The binder covers a surface of a PcfJ domain-containing protein from Mannheimia haemolytica where helices present hydrophobic and polar side chains beside a loop and neighbouring strands.

Target sequence: MMRLTKHFYLLSTSWSSPIDICYINEIEFQPLTTGQMLFDEGQRMRHCIFTYIDICSEGRYLAFSVKIANESATLGLIKHRGNWKIEQFRYACNIAVCEPMILAAAQKLCKLLNKQSALPQN

Starting design, a 63-residue minibinder: MTMIEFLEALVDNYGATADPGSPRQQAALREHRERLAAAKAHPDDERGQEELLERILAARKPF

Modelled complex:
Amino acid sequence: MMRLTKHFYLLSTSWSSPIDICYINEIEFQPLTTGQMLFDEGQRMRHCIFTYIDICSEGRYLAFSVKIANESATLGLIKHRGNWKIEQFRYACNIAVCEPMILAAAQKLCKLLNKQSALPQN
Amino acid sequence: MTMIEFLEALVDNYGATADPGSPRQQAALREHRERLAAAKAHPDDERGQEELLERILAARKPF
């Protein structure tokens, strides 16, 4: 039997992503859809993405674990007035992702998400 | 994982990515470390643990 405390609910919180794992320009984008996934990403990358659990659970933020050949990054998308846009894109230890081809792939992901968000969910 | 262990990870990572040029982030980091130390000294104090978590979530910085 798992020991459940009030404070561990943050890690067990989950939310949905309009897009599942996908590949754009051979870059892998894996949506992070649980508090545990955010915590694991933060530990691997040495940053605090898991402080975003509450706004992810409210549908206002969506984070991705990104794999680029032999490197990893974290992509954070924020929903503003119904539209997803890139809020942060960071390698380990918060080093900014600046490569144009990688940024272009992330922009394509945003376009896909915005097309999905425009469809009725009934 | 205990709440203390979760808070240790959170504060450690906050320190790893806090902007040394941001007085706001540096002040928050000092407060978080002080609260963590107090929580570790008094592990039965669930209120102190909850308050530390709430303050970190309220004072978000870039990852």

All structures and outcomes here are computed, not measured, and real binding may differ. Each mutant carries substitutions in the binder and is compared with the incumbent, the best design so far.

## Mutant 1

What do N13S in helix 1 and L57H in helix 3 do together?

Prediction: The pair is predicted to impair binding. Binder N13 hydrogen-bonds to target G42, Q43, R46 and H47; in a shifted pose, the shorter serine bonds to target H7 instead. Binder H57 trades target T51 for Y52, D54 and I55. Neither substitution can be blamed alone.

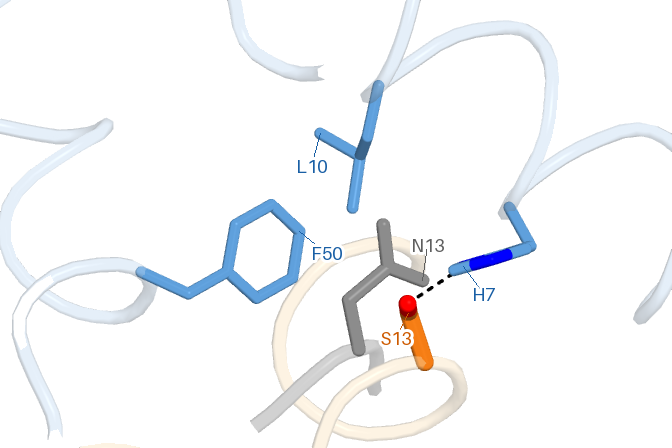
N13S near target H7, L10 and F50, with the old side chain gray, the new one orange and target residues blue. Here and below, any dashes link polar atoms that lie close in one sampled model; the text goes by what most predictions agree on, which may be fewer bonds.

## Mutant 2

How do M3E and F6Y, both in helix 1, fare?

Prediction: The mutant is expected to be a much weaker binder, and its placement is uncertain. Binder M3 lies against target H7, and F6 against target L10, L11, F39 and F50. Adding a charge and a hydroxyl near this greasy patch may be costly.

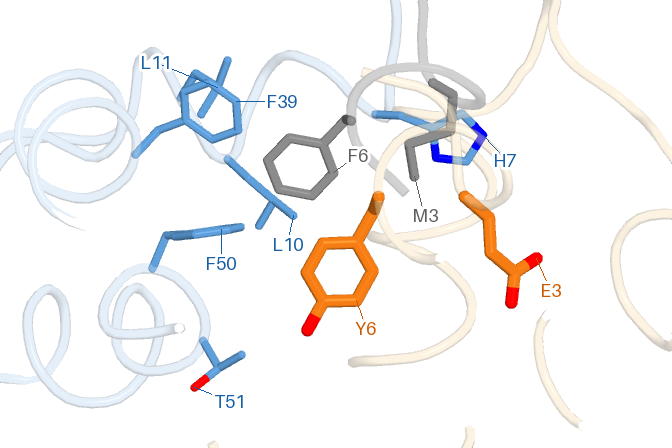
M3E and F6Y overlaid on the earlier pose, near target H7, L11, F39 and F50.

## Mutant 3

What follows from M1F at the N-terminus with E50D in helix 3?

Prediction: Both are predicted to be tolerated together, and the incumbent stays. Phenylalanine keeps methionine's hydrophobic contacts with target L11 and F39 but loses F8. Neither acid at binder position 50 steadily touches the target.

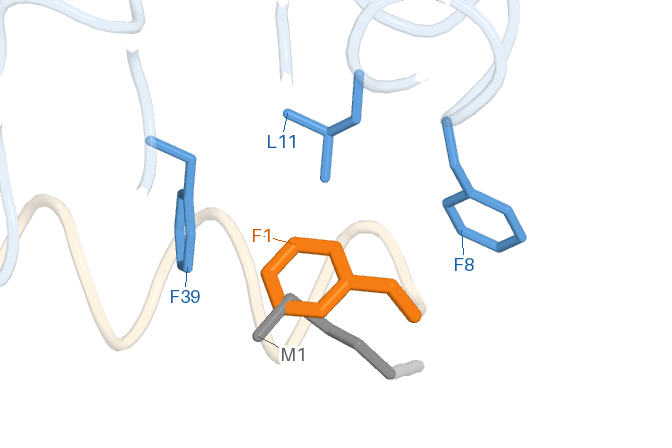
M1F beside target F8, L11 and F39.

## Mutant 4

What happens with N13L and, at the C-terminus, F63Q?

Prediction: The modelled interaction gets weaker, with no reliable pose. Leucine cannot make the side-chain hydrogen bonds of binder N13. Glutamine lacks the ring that binder F63 sets among target H47, I49, Y52, Y61, T74, Q88 and R90. Either loss could matter.

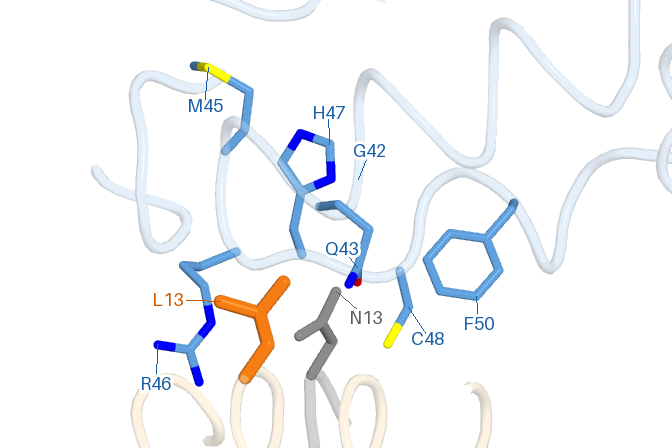
N13L overlaid on the earlier pose, near target G42, Q43, R46 and H47.

## Mutant 5

How does F63V fare alone?

Prediction: It is predicted to be damaging. The model cannot settle on a placement. Valine is hydrophobic, but probably too short to fill the ring's site.

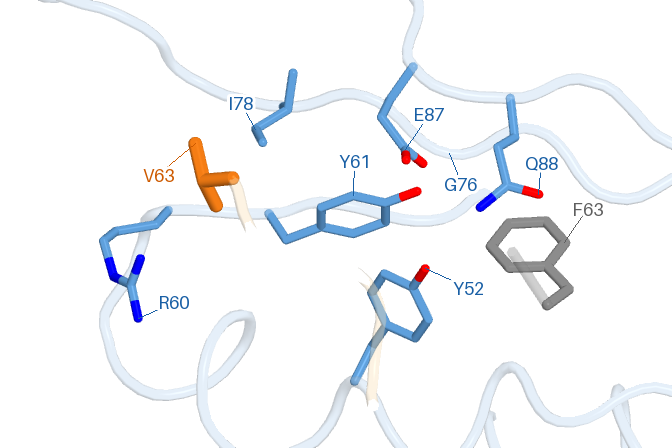
F63V overlaid on the earlier pose, near target Y52, Y61 and Q88.

## Mutant 6

What about F63S?

Prediction: This mutant is expected to be a weaker binder. The small, polar serine makes no lasting target contact. Binder R60 also loses its hydrogen bond to target T51 and salt bridge to target D54, suggesting that the ring steadies the tail.

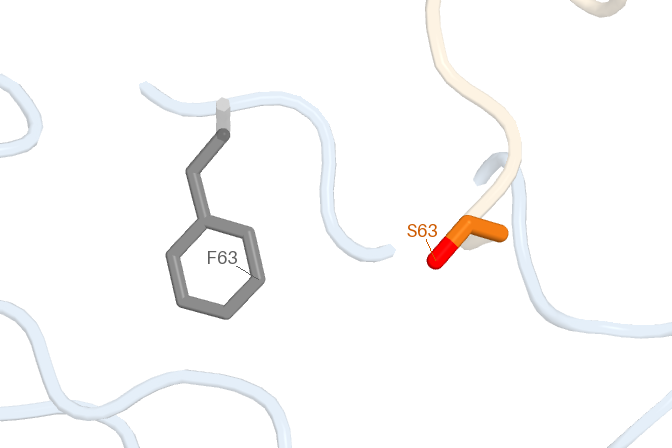
F63S, with no target residue near enough to draw.

## Mutant 7

And F63K?

Prediction: Lysine is predicted to impair binding severely. No dependable pose emerges. A flexible, positive side chain probably suits neither the site's aromatic residues nor nearby target R90.

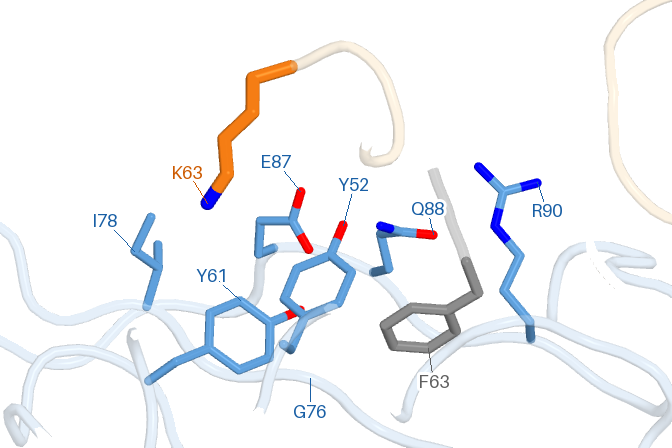
F63K overlaid on the earlier pose, near target Y52, Y61, Q88 and R90.

## Mutant 8

What does D12Y in helix 1 do alongside L57H?

Prediction: The modelled interaction gets weaker, and the pose is unresolved. Binder D12 only grazes target R46, while L57 rests on target T51. Both mutants containing L57H lose ground, but neither tests it alone.

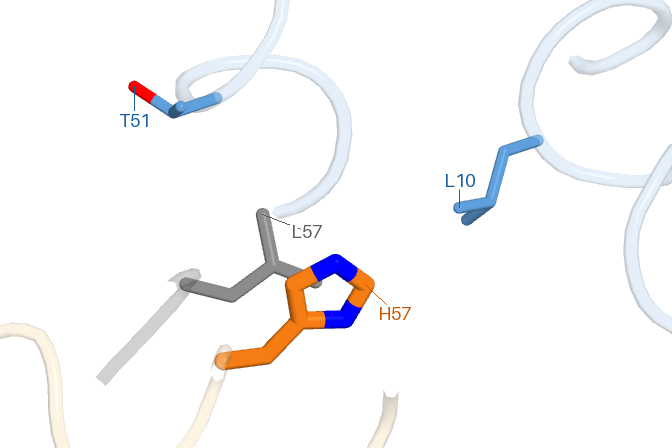
L57H overlaid on the earlier pose, near target L10 and T51.

## Mutant 9

What is the effect of L10Q in helix 1?

Prediction: It is predicted to be highly damaging. Binder L10 nestles against target F50 and T51, whereas the mutant has no trustworthy placement. Burying a polar amide against that aromatic ring is probably unfavorable.

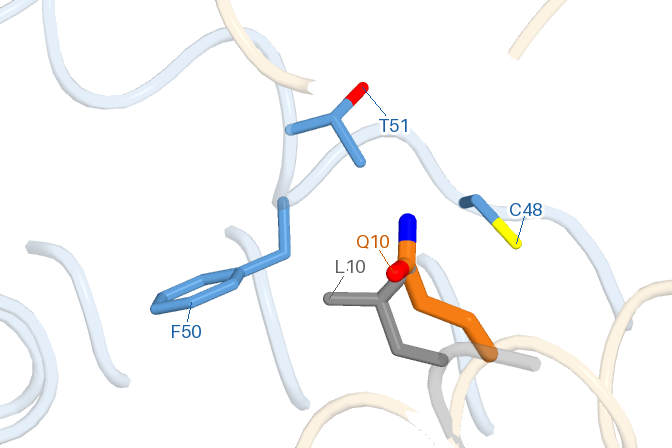
L10Q near target C48, F50 and T51.

## Mutant 10

How do A39V in helix 2 and E50Q fare?

Prediction: The pair is predicted to improve binding, and this mutant becomes the incumbent. Binder position 39 stays clear of the target, while the now uncharged Q50 gains contact with target L4. That may help, though valine could also act through the binder's fold.

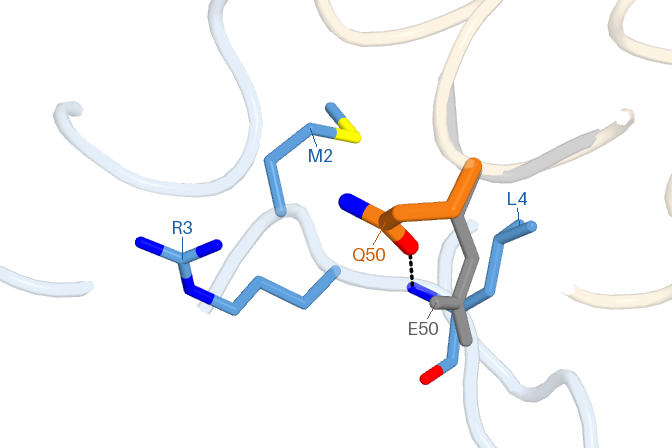
E50Q near target M2, R3 and L4.

## Mutant 11

What comes of M3Y with Q49M in helix 3?

Prediction: A much weaker binder is expected, with an uncertain pose. In the incumbent, binder M3 touches target F8, and Q49 just brushes target L4. A rigid tyrosine may fit poorly, but its effect cannot be separated from that of Q49M.

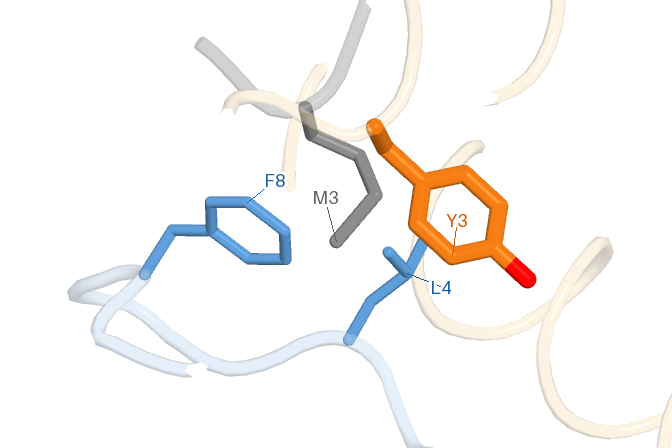
M3Y overlaid on the earlier pose, near target L4 and F8.

## Mutant 12

What do T17S in helix 1 and E54D in helix 3 do?

Prediction: The modelled interaction gets stronger, and both are carried forward. Binder S17 retains threonine's contacts with target C93 and N94 and adds a hydrogen bond to the backbone of target R46. Binder position 54 has no steady contact either way. The new bond is a plausible, unproven contributor.

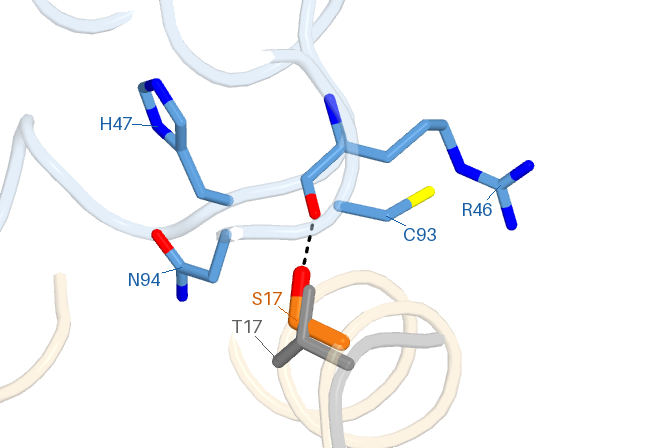
T17S beside target R46, H47, C93 and N94.

## Mutant 13

What happens with R60F and F63H in the tail?

Prediction: The pair is predicted to be tolerated, leaving the incumbent in place. Binder F60 loses arginine's contacts with target T51, Y52 and D54, and H63 merely skims target E87. The pose shifts, bringing binder F6 and L10 onto target F39. This may compensate, but the contacts do not clearly explain the outcome.

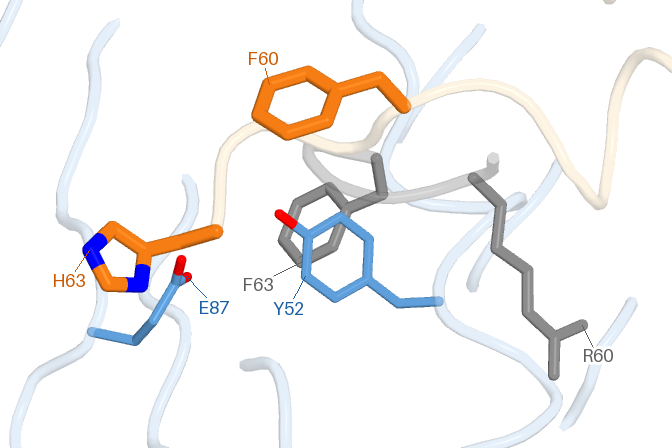
R60F and F63H near target Y52 and E87.

## Mutant 14

How does M1T fare with F63R?

Prediction: Together they are predicted to impair binding greatly. Binder T1 loses methionine's hold on target F8, L11 and F39. In a shifted pose, binder R63 leaves the ring's site for target E87. Losing hydrophobic contact at both ends may explain the drop.

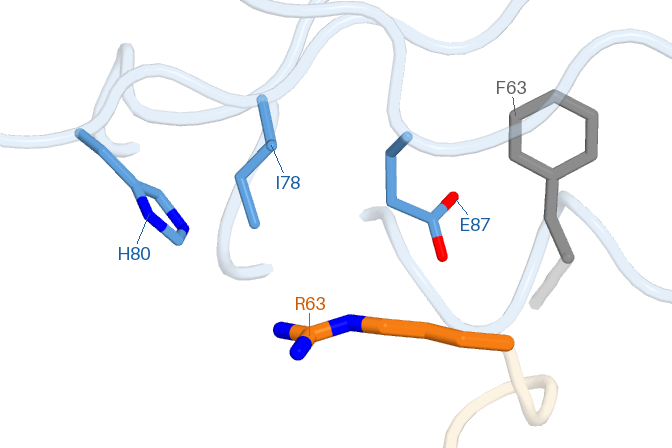
F63R near target I78, H80 and E87.

## Mutant 15

What does R60L do alone?

Prediction: The modelled interaction gets much weaker. Leucine cannot reproduce the salt bridge to target D54 or hydrogen bond to the target T51 backbone, and meets target C48 as the pose moves. Those polar links probably help position the tail, although mutant 13 manages without them in a different arrangement.

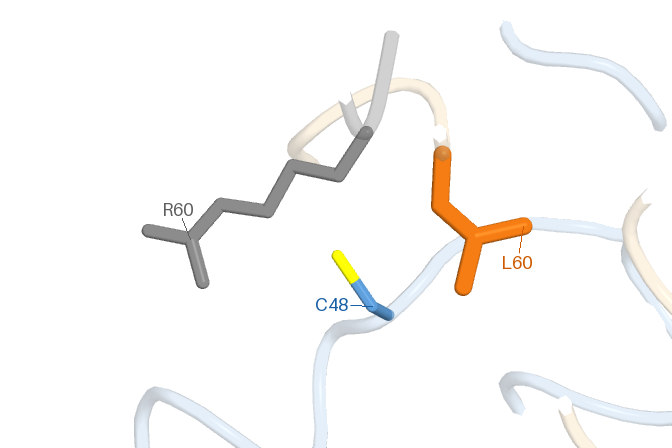
R60L beside target C48.

## Mutant 16

What is the effect of H32F in helix 2?

Prediction: This mutant is expected to be a far stronger binder and becomes the incumbent. Neither side chain steadily touches the target. Elsewhere, binder F6 gains target H7 and F39, and the M1 backbone bonds to target H7, while binder L10 loses target C48 and T51. Phenylalanine may improve the binder's internal packing, but the contacts leave the cause open.

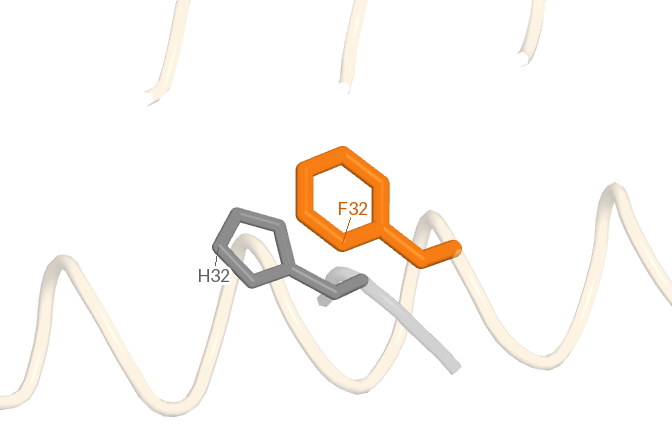
H32F, with no target residue near enough to draw.

## Mutant 17

What follows from M3L with D54E?

Prediction: The modelled interaction is essentially unchanged, so neither is kept. Leucine, similar in size and character to methionine, preserves contact with target H7. Binder D54 now forms a salt bridge with target K6, which the longer glutamate only brushes, at little apparent cost.

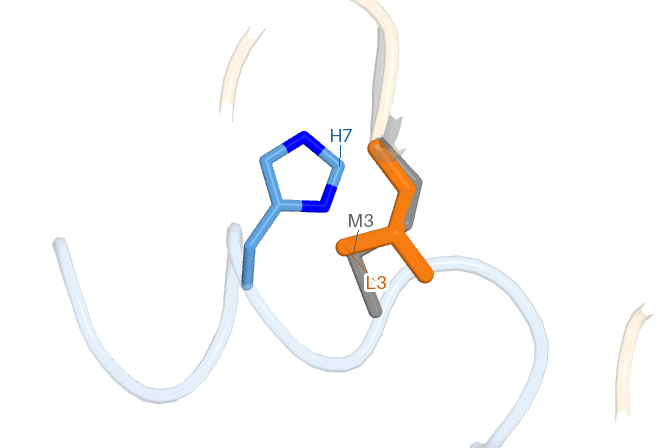
M3L beside target H7.

## Mutant 18

How does F6L fare with K61Y in the tail?

Prediction: The combination is predicted to be damaging. Binder L6 keeps target H7 and F39 but loses L11 and F50. Binder Y61 exchanges lysine's contacts with target C48 and Y52 for Q88. Either change could be responsible.

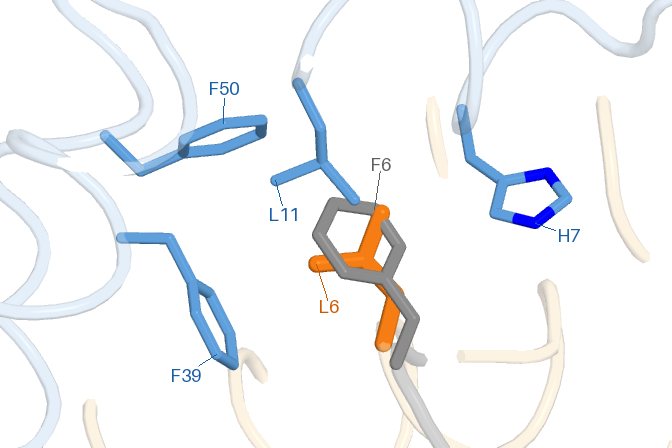
F6L near target H7, L11, F39 and F50.

## Mutant 19

What about F6V alone?

Prediction: Valine is predicted to impair binding. It retains target F39 but loses H7, L11 and F50, and binder L53 and D54 let go of target K6. The patch seems to need a large side chain without a polar tip.

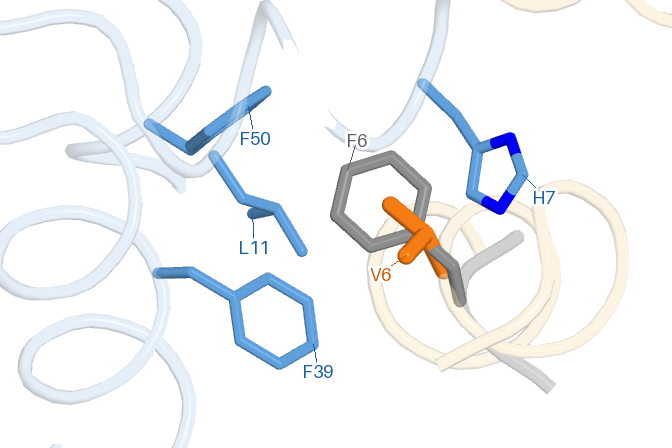
F6V near target H7, L11, F39 and F50.

## The design and its target

The best design overall is mutant 16, carrying T17S, H32F, A39V, E50Q and E54D. It is expected to be a far stronger binder than the starting design, and its modelled interface is confident.

Final sequence: MTMIEFLEALVDNYGASADPGSPRQQAALREFRERLAAVKAHPDDERGQQELLDRILAARKPF

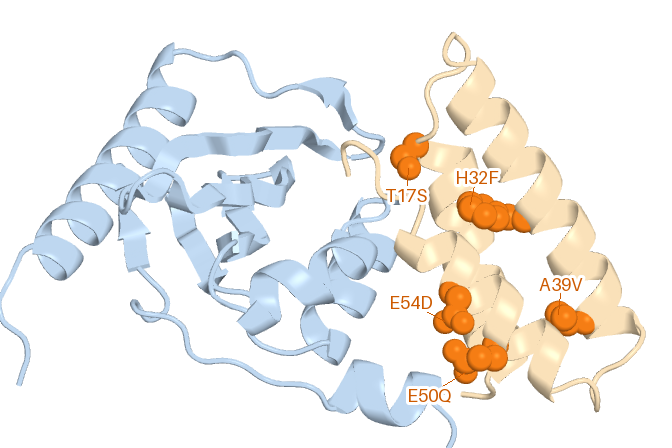
The final complex, with the target pale blue, the binder pale orange and side chains changed from the start as orange spheres.

The predictions favor hydrophobic side chains along binder helix 1: phenylalanine at 6 against target H7, L11, F39 and F50, and leucine at 10 against target F39 and F50. In paired substitutions, binder position 1 accepts phenylalanine and position 3 accepts leucine. Asparagine at 13 supplies hydrogen bonds to target G42 and Q43, though it is never replaced alone.

In the tail, they favor arginine at 60, facing target T51 and D54, and phenylalanine at 63, among target H47, I49, Y52 and Y61. Acidic binder residues 46 and 54 pair with target R3 and K6. Away from the interface, phenylalanine at 32 is predicted to be strongly advantageous.

The predictions argue against shrinking binder F6, making L10 polar, replacing R60 with leucine, or putting a small or positively charged side chain at 63.